Engineer: The target is a type II toxin-antitoxin system death-on-curing family toxin: MSEPHWIARNVADAIHQDQLKRHGGRAGVRDENAIESALARPRNKFSYSMRAKVWELAAAYGYGLARNHGYTDGNKRVAFAVMYTFLGLNGWHLRVSEPEVVVVVTDLAAGEITEPALAKWLKAHGVPEKG

The starting antibody Fv, numbered sequentially along each of its heavy (HC) and light (LC) chains, is: VH: DVQLQESGPSLVKPSQTLSLTCSVTGDSISRSIWSWIRKFPGNRLEYMGYVTYKGSAYYNPSLKSRISITRDTSKNQYYLDLNSVTTEDTATYYCANSSGGYWGQGTLVTVSA VL: DIVLTQSPATLSVTPGNSVSLSCRASQSFFASYHWYQQKSHESPRLLIKYADELHSGIPSRFRGRGRGTRFRLSINSVETEDFGMYFCQQSSFDTSTFGGGTKLEIK

Predicted structure:
Amino acid sequence: MSEPHWIARNVADAIHQDQLKRHGGRAGVRDENAIESALARPRNKFSYSMRAKVWELAAAYGYGLARNHGYTDGNKRVAFAVMYTFLGLNGWHLRVSEPEVVVVVTDLAAGEITEPALAKWLKAHGVPEKG
Amino acid sequence: DVQLQESGPSLVKPSQTLSLTCSVTGDSISRSIWSWIRKFPGNRLEYMGYVTYKGSAYYNPSLKSRISITRDTSKNQYYLDLNSVTTEDTATYYCANSSGGYWGQGTLVTVSA
Amino acid sequence: DIVLTQSPATLSVTPGNSVSLSCRASQSFFASYHWYQQKSHESPRLLIKYADELHSGIPSRFRGRGRGTRFRLSINSVETEDFGMYFCQQSSFDTSTFGGGTKLEIK
Repeated sequence: MSEPHWIARNVADAIHQDQLKRHGGRAGVRDENAIESALARPRNKFSYSMRAKVWELAAAYGYGLARNHGYTDGNKRVAFAVMYTFLGLNGWHLRVSEPEVVVVVTDLAAGEITEPALAKWLKAHGVPEKG
Repeated sequence: DVQLQESGPSLVKPSQTLSLTCSVTGDSISRSIWSWIRKFPGNRLEYMGYVTYKGSAYYNPSLKSRISITRDTSKNQYYLDLNSVTTEDTATYYCANSSGGYWGQGTLVTVSA
Repeated sequence: DIVLTQSPATLSVTPGNSVSLSCRASQSFFASYHWYQQKSHESPRLLIKYADELHSGIPSRFRGRGRGTRFRLSINSVETEDFGMYFCQQSSFDTSTFGGGTKLEIK
């Protein structure tokens, strides 16, 4: 695939602040390097394989953000929101209900779903944007 | 073929707990996500909450202090408990699967003294 | 919370004519949008899921469209069985909410 549109750090932070505003939780960053590592994960994956699919790159964002726990609160919600935003920037959206999202991101944070399994889940619920 | 049926009292006094049961046939409740929705007089629908196939429940924030959704997989049933009801909780209560493809028939619950 | 505004509140139509019902969301972050019909003394019936996907068993005269914050349900050549209430629903990471409904009635 061609190089996708990436999620910048300031975009991830804006999503984080918006999720705290909607759902509560403490503001702030627990670990700067954890956030930067999570945001670099999909770019690194793409640099090693130009065949990486959009849902595999989205899963890399979600896995890194949920597992690295770089924000004080809201890491699960940020992980999903970043995956959703990345897919949208690159011509995809998800057909999935909120309860299904809650289950998958809870499993992700608990280490009960792998990054490849998350990519498969995103593929199963993703559709291309219509014109 | 999935079918849902609500059961419970039709009349509850203010300050008491409203308790409803949803009986599910044609699927195991342990494989899906199940919701409670209510319809007020005047045709306003309110999503109340859901229970996942892992047994965790999630609630509408407006109800969070008063609501409990639980399940019993051995009976293939899930439940709504709404505490401290007032006359404003008078509504038709529905159980449904999370996709909205299957709904129970609904049960009218009136809250009055 | 996402607020869904449905318009019009009531829509009068002669059978055979076509109509379009509107649902507007207050925000456009992640959300899935669905349409339901509810006739008197019946449970809600899912018509359209994910803005534009016709639910199994629903007649093709029903069509959903929209993106962002603006969604429409079209009914081509309204039949007498179509009269009743129509609700839009959003499902997002935050919560699930319904619109206030549009009553479709015979003119």

Analyst: Every structure and outcome here is a computed prediction, with no laboratory measurement behind it.

Engineer: What does HC p.Ser98Ala do?

Analyst: Computed binding goes down, so the starting design remains the baseline. The serine, in CDR-H3, only grazes target Ser97 and Pro99. Its hydroxyl may matter, but the variant has no reliable placement to show why.

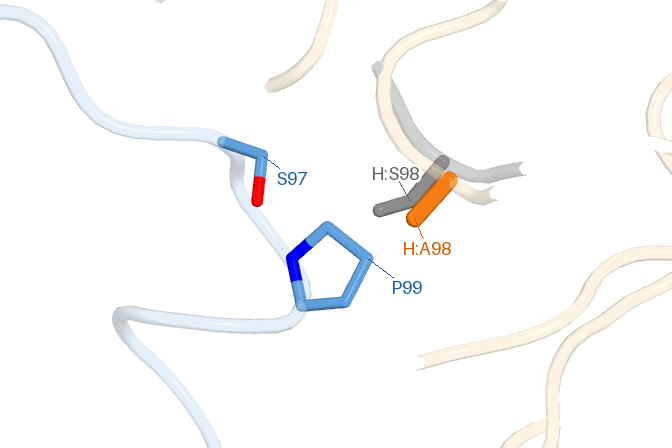
HC p.Ser98Ala near target Ser97 and Pro99, with the old side chain gray, the new one orange and target residues blue. Dashes in these pictures mark polar contacts in a single prediction; the text counts only contacts that most of the models share.

Engineer: And HC p.Thr52Ser + p.Tyr53Thr?

Analyst: Computed binding falls sharply. Both original CDR-H2 residues rest against target Val103. Smaller replacements probably cover that hydrophobic side chain less well, though the new arrangement is uncertain.

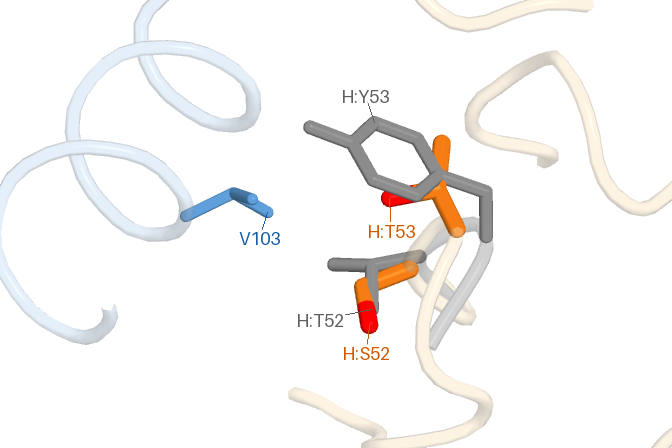
HC p.Thr52Ser + p.Tyr53Thr beside target Val103.

Engineer: How does HC p.Tyr50Leu fare?

Analyst: It sends computed binding far down. This CDR-H2 tyrosine lies against target Pro99, and with leucine the complex cannot be placed confidently. Aromatic rings pair well with proline, so I suspect the ring is what is missed.

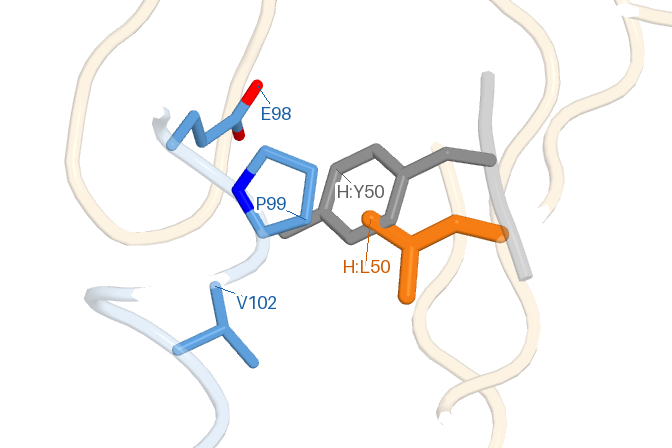
HC p.Tyr50Leu with target Glu98, Pro99 and Val102.

Engineer: What about LC p.Ser32Asn?

Analyst: Computed binding goes up, and this becomes the baseline. In CDR-L1, serine and asparagine both hydrogen-bond to the backbone of target Val96. The longer amide may reach it more comfortably, but the contacts alone don't explain the gain.

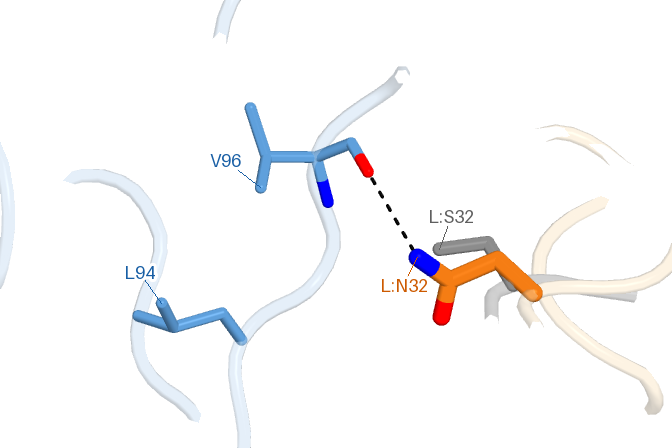
LC p.Ser32Asn near target Leu94 and Val96.

Engineer: What follows from HC p.Ile33Val + LC p.Asp52Tyr?

Analyst: A large drop in computed binding. The CDR-H1 isoleucine contacts target Pro99 and Glu100, while the CDR-L2 aspartate forms a salt bridge with target Arg95. The variant has no dependable pose, and either the shorter side chain or the lost charge could be responsible.

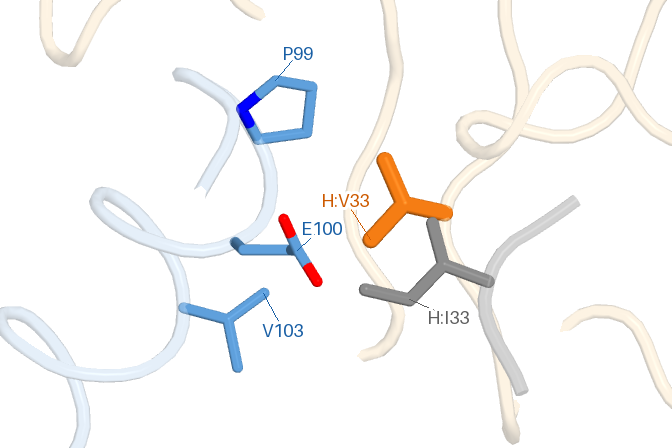
HC p.Ile33Val with target Pro99, Glu100 and Val103.

Engineer: And HC p.Ile33Tyr + LC p.Gln27His?

Analyst: Computed binding goes down. The tyrosine keeps isoleucine's contacts and adds target Val103. In CDR-L1, histidine keeps glutamine's hydrogen bond to target Arg22 and also leans against it. LC Asp94 gains a salt bridge to target Arg77, while LC Ser96 loses a backbone hydrogen bond to target Glu98. These mostly added contacts don't account for the decline.

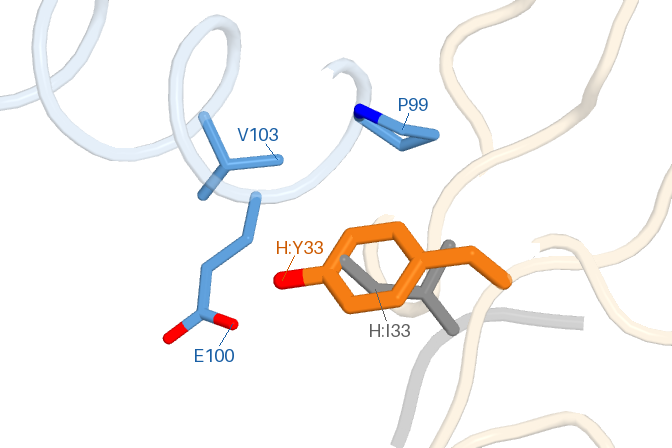
HC p.Ile33Tyr with target Pro99, Glu100 and Val103.

Engineer: How about HC p.Tyr53Arg + LC p.Ser91Gly?

Analyst: Computed binding rises, and both replacements join the baseline. Arginine trades tyrosine's contact with target Val103 for a salt bridge to target Glu100. In CDR-L3, glycine gives up serine's contact with target Ser97 and its hydrogen bond to the target's Glu98 backbone. LC Ser96 loses its bond to Glu98 too. Charge pairing plausibly outweighs those losses, but neither replacement is tested alone.

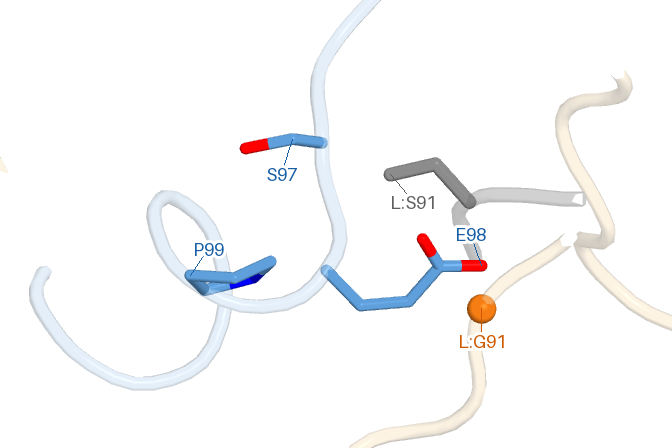
LC p.Ser91Gly near target Ser97, Glu98 and Pro99.

Engineer: What happens with HC p.Tyr50Thr + LC p.Asn32Glu + LC p.Tyr50Asp + LC p.Glu53Asp?

Analyst: Computed binding drops steeply. HC Tyr50 normally meets target Pro99, and LC Asn32 bonds to the target's Val96 backbone. In CDR-L2, Tyr50 lies along target Arg95 and Val96, and Glu53 pairs with that arginine. Two rings go and acids arrive near target Glu98, but with no trustworthy pose I can't divide the blame.

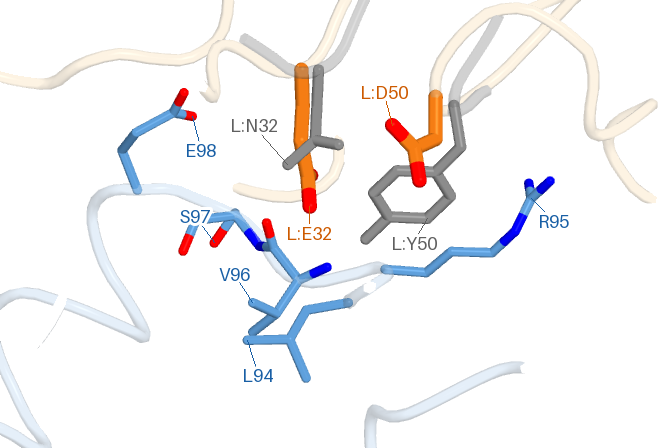
LC p.Asn32Glu + p.Tyr50Asp laid onto the earlier design's pose, beside target Leu94 through Glu98.

Engineer: And HC p.Ser99Glu + LC p.Ser92Asp?

Analyst: Computed binding is about level, so the baseline stays. In CDR-L3, serine's faint touch on target Glu98 gives way to an aspartate that nestles against target His23 and hydrogen-bonds to it. In CDR-H3, a serine with no lasting contact becomes a negative charge near target Glu100. Attraction and repulsion may cancel.

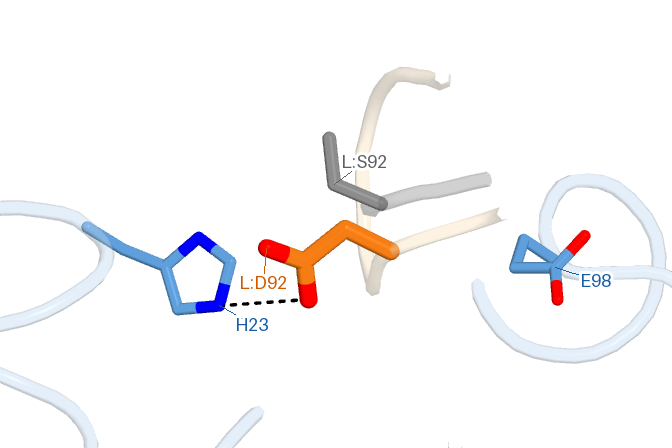
LC p.Ser92Asp with target His23 and Glu98.

Engineer: What does LC p.Tyr33Leu do?

Analyst: It takes computed binding down. Neither side chain holds a contact with the target, yet LC Phe29 loses target Tyr84 and LC Phe30 loses target Val96. The tyrosine may help position CDR-L1 in this baseline.

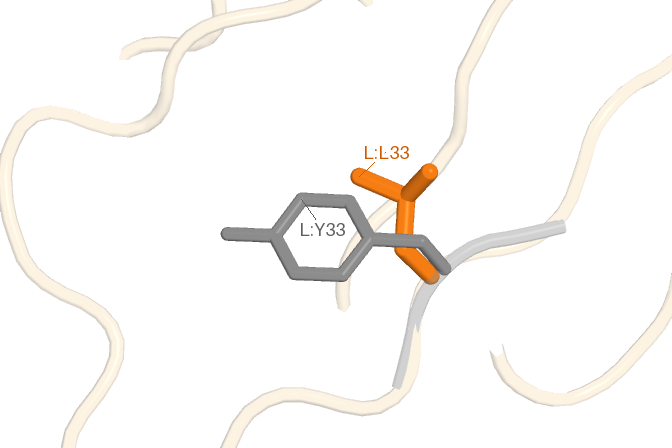
LC p.Tyr33Leu, with no target residue close enough to draw.

Engineer: And LC p.Gly91Glu?

Analyst: Computed binding declines. Where glycine hardly reaches target Glu98, glutamate presses against target Ser97 and Glu98 and hydrogen-bonds to the latter's backbone. Placing one acid beside another may cost more than those contacts return.

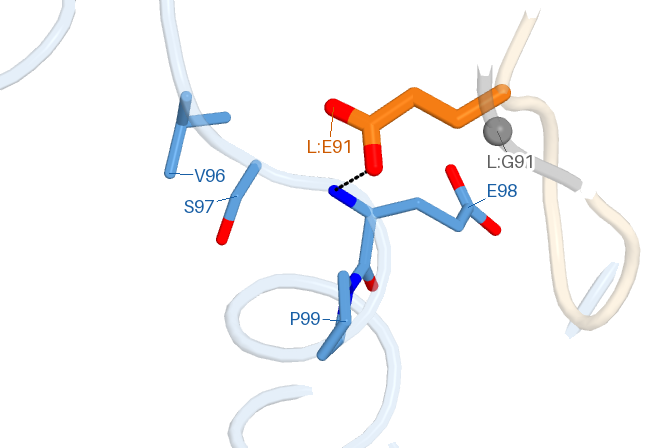
LC p.Gly91Glu beside target Val96, Ser97, Glu98 and Pro99.

Engineer: What about HC p.Tyr50Ile?

Analyst: Down goes computed binding, by a wide margin. Isoleucine still touches target Pro99, and nearby binder residues even gain contacts. Taken with the leucine result, this suggests that hydrophobic contact alone cannot stand in for tyrosine's flat ring or its hydroxyl.

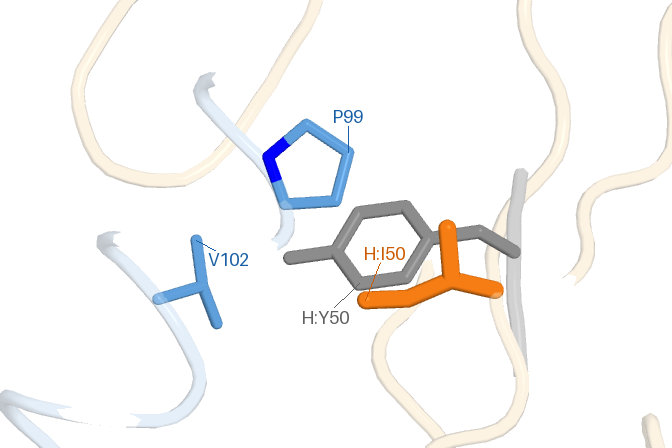
HC p.Tyr50Ile with target Pro99 and Val102.

Engineer: How does LC p.Phe29Leu + p.Asp52Gly turn out?

Analyst: Computed binding falls a long way. Phenylalanine's contacts with target Ala81 and Tyr84 vanish, as does aspartate's salt bridge to target Arg95, and neither new residue engages the target. The binder shifts, separating HC Arg53 from target Glu100 and LC Phe30 from target Phe80 and Val96. New hydrogen bonds elsewhere apparently cannot compensate.

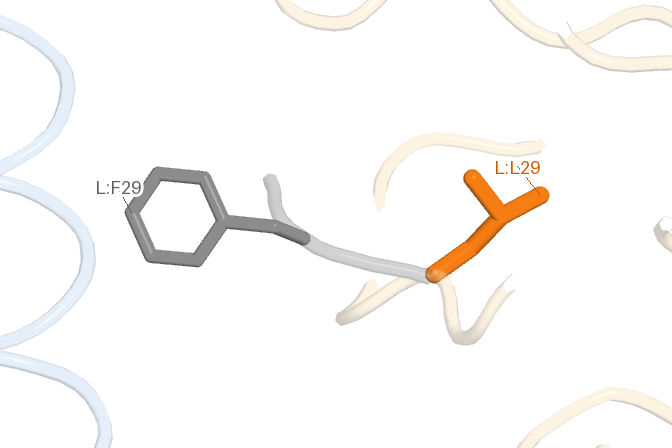
LC p.Phe29Leu, with the old binder laid onto the new pose and no target residue close enough to draw.

Engineer: And HC p.Arg53Pro + LC p.Gln27Met?

Analyst: Computed binding goes down. Proline loses the salt bridge to target Glu100, and methionine merely brushes target Arg22, where glutamine makes a hydrogen bond. Either lost polar contact could explain it.

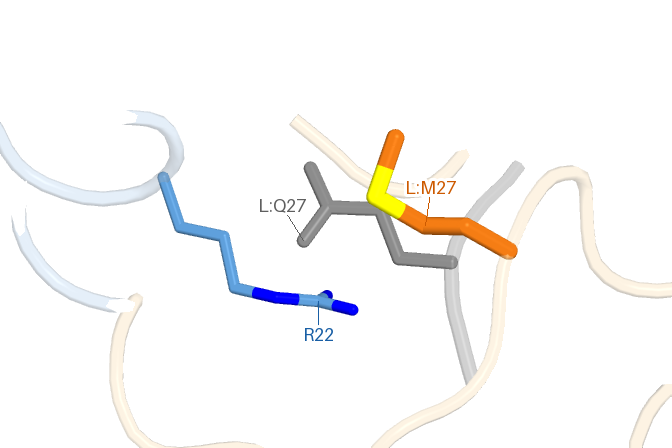
LC p.Gln27Met beside target Arg22.

Engineer: What does HC p.Thr52Ser do alone?

Analyst: Computed binding slips below the baseline. Threonine sits against target Val103, whereas serine scarcely reaches it, and LC Phe30 also loses target Val96. Threonine's methyl group seems to supply useful hydrophobic contact, which fits the earlier paired trial.

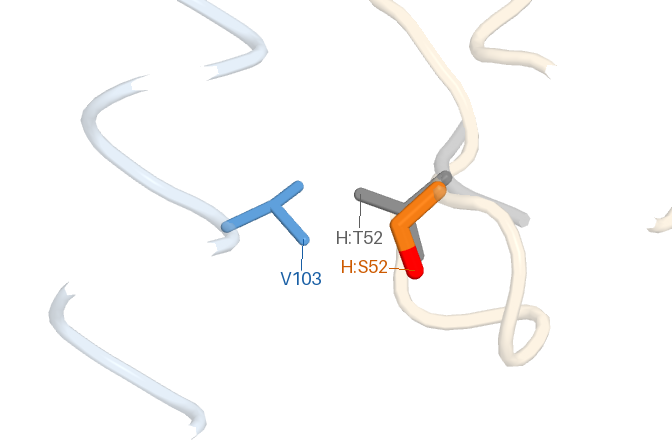
HC p.Thr52Ser beside target Val103.

Engineer: And HC p.Tyr50Leu + HC p.Tyr58Phe + LC p.Gly91Glu + LC p.Phe93Leu?

Analyst: Computed binding plunges. In the baseline, HC Tyr50 and Tyr58 cover target Pro99 and Val102, LC Gly91 skims target Glu98, and LC Phe93 sits among target Arg77, Phe80, Val101 and Val102. The variant's position is unresolved. HC Leu50 and LC Glu91 each do harm alone, so this says little about the other two.

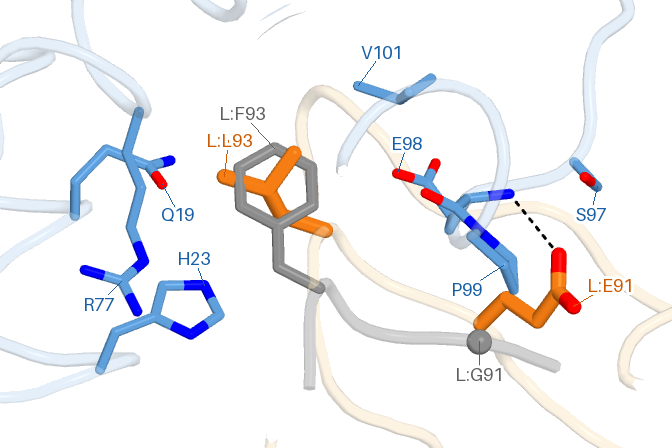
LC p.Phe93Leu + p.Gly91Glu with target residues including His23, Arg77, Glu98 and Val101.

Engineer: What about HC p.Ser99Glu + LC p.Tyr33Leu + LC p.Ser92Asp + LC p.Ser96Ile?

Analyst: Computed binding goes up, and all four enter the baseline. In CDR-L3, Ile96 lies against target Glu98 and Pro99, where serine has no stable contact. LC Asp92 again bonds to target His23, HC Glu99 still sits near the like charge of target Glu100, and LC Leu33 stays out of contact. The acidic pair is neutral earlier and the leucine unfavorable, which points to isoleucine's added packing, though the combination may matter.

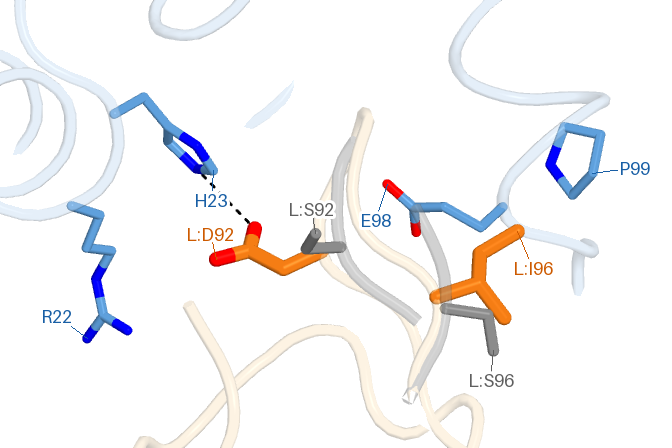
LC p.Ser92Asp + p.Ser96Ile with target Arg22, His23, Glu98 and Pro99.

Engineer: Which design is best overall?

Analyst: That one, with a confidently modelled interface and computed binding far above the start. It carries HC p.Tyr53Arg + p.Ser99Glu and LC p.Ser32Asn + p.Tyr33Leu + p.Ser91Gly + p.Ser92Asp + p.Ser96Ile.

Its sequence is: VH: DVQLQESGPSLVKPSQTLSLTCSVTGDSISRSIWSWIRKFPGNRLEYMGYVTRKGSAYYNPSLKSRISITRDTSKNQYYLDLNSVTTEDTATYYCANSEGGYWGQGTLVTVSA VL: DIVLTQSPATLSVTPGNSVSLSCRASQSFFANLHWYQQKSHESPRLLIKYADELHSGIPSRFRGRGRGTRFRLSINSVETEDFGMYFCQQGDFDTITFGGGTKLEIK

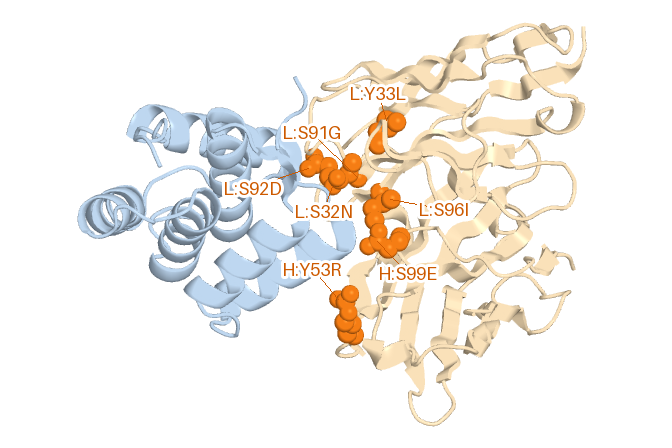
The whole final complex, with the target pale blue, the binder pale orange and side chains that differ from the start as orange spheres.

Engineer: So what does this target want from a binder?

Analyst: The predictions favor close packing along the target's helix from Glu98 to Val103. The clearest cases are tyrosine at HC 50 against Pro99 and threonine at HC 52 against Val103. The best design adds HC Ile33 and LC Ile96 around Pro99, while LC Phe30 and Phe93 cover the patch around target Phe80.

They also favor complementary polar partners: HC Arg53 and Lys54 for target Glu100 and Glu112, LC Asp52 and Glu53 for target Arg95, and LC Asp92 for target His23, although none is tested in isolation. Asparagine is preferred to serine at LC 32, and serine to alanine at HC 98.

They argue against aliphatic side chains at HC 50, a smaller one at HC 52 and glutamate at LC 91. Both trials that remove the acid at LC 52 also fare badly, though each includes another replacement. Extra contacts alone do not reliably raise computed binding.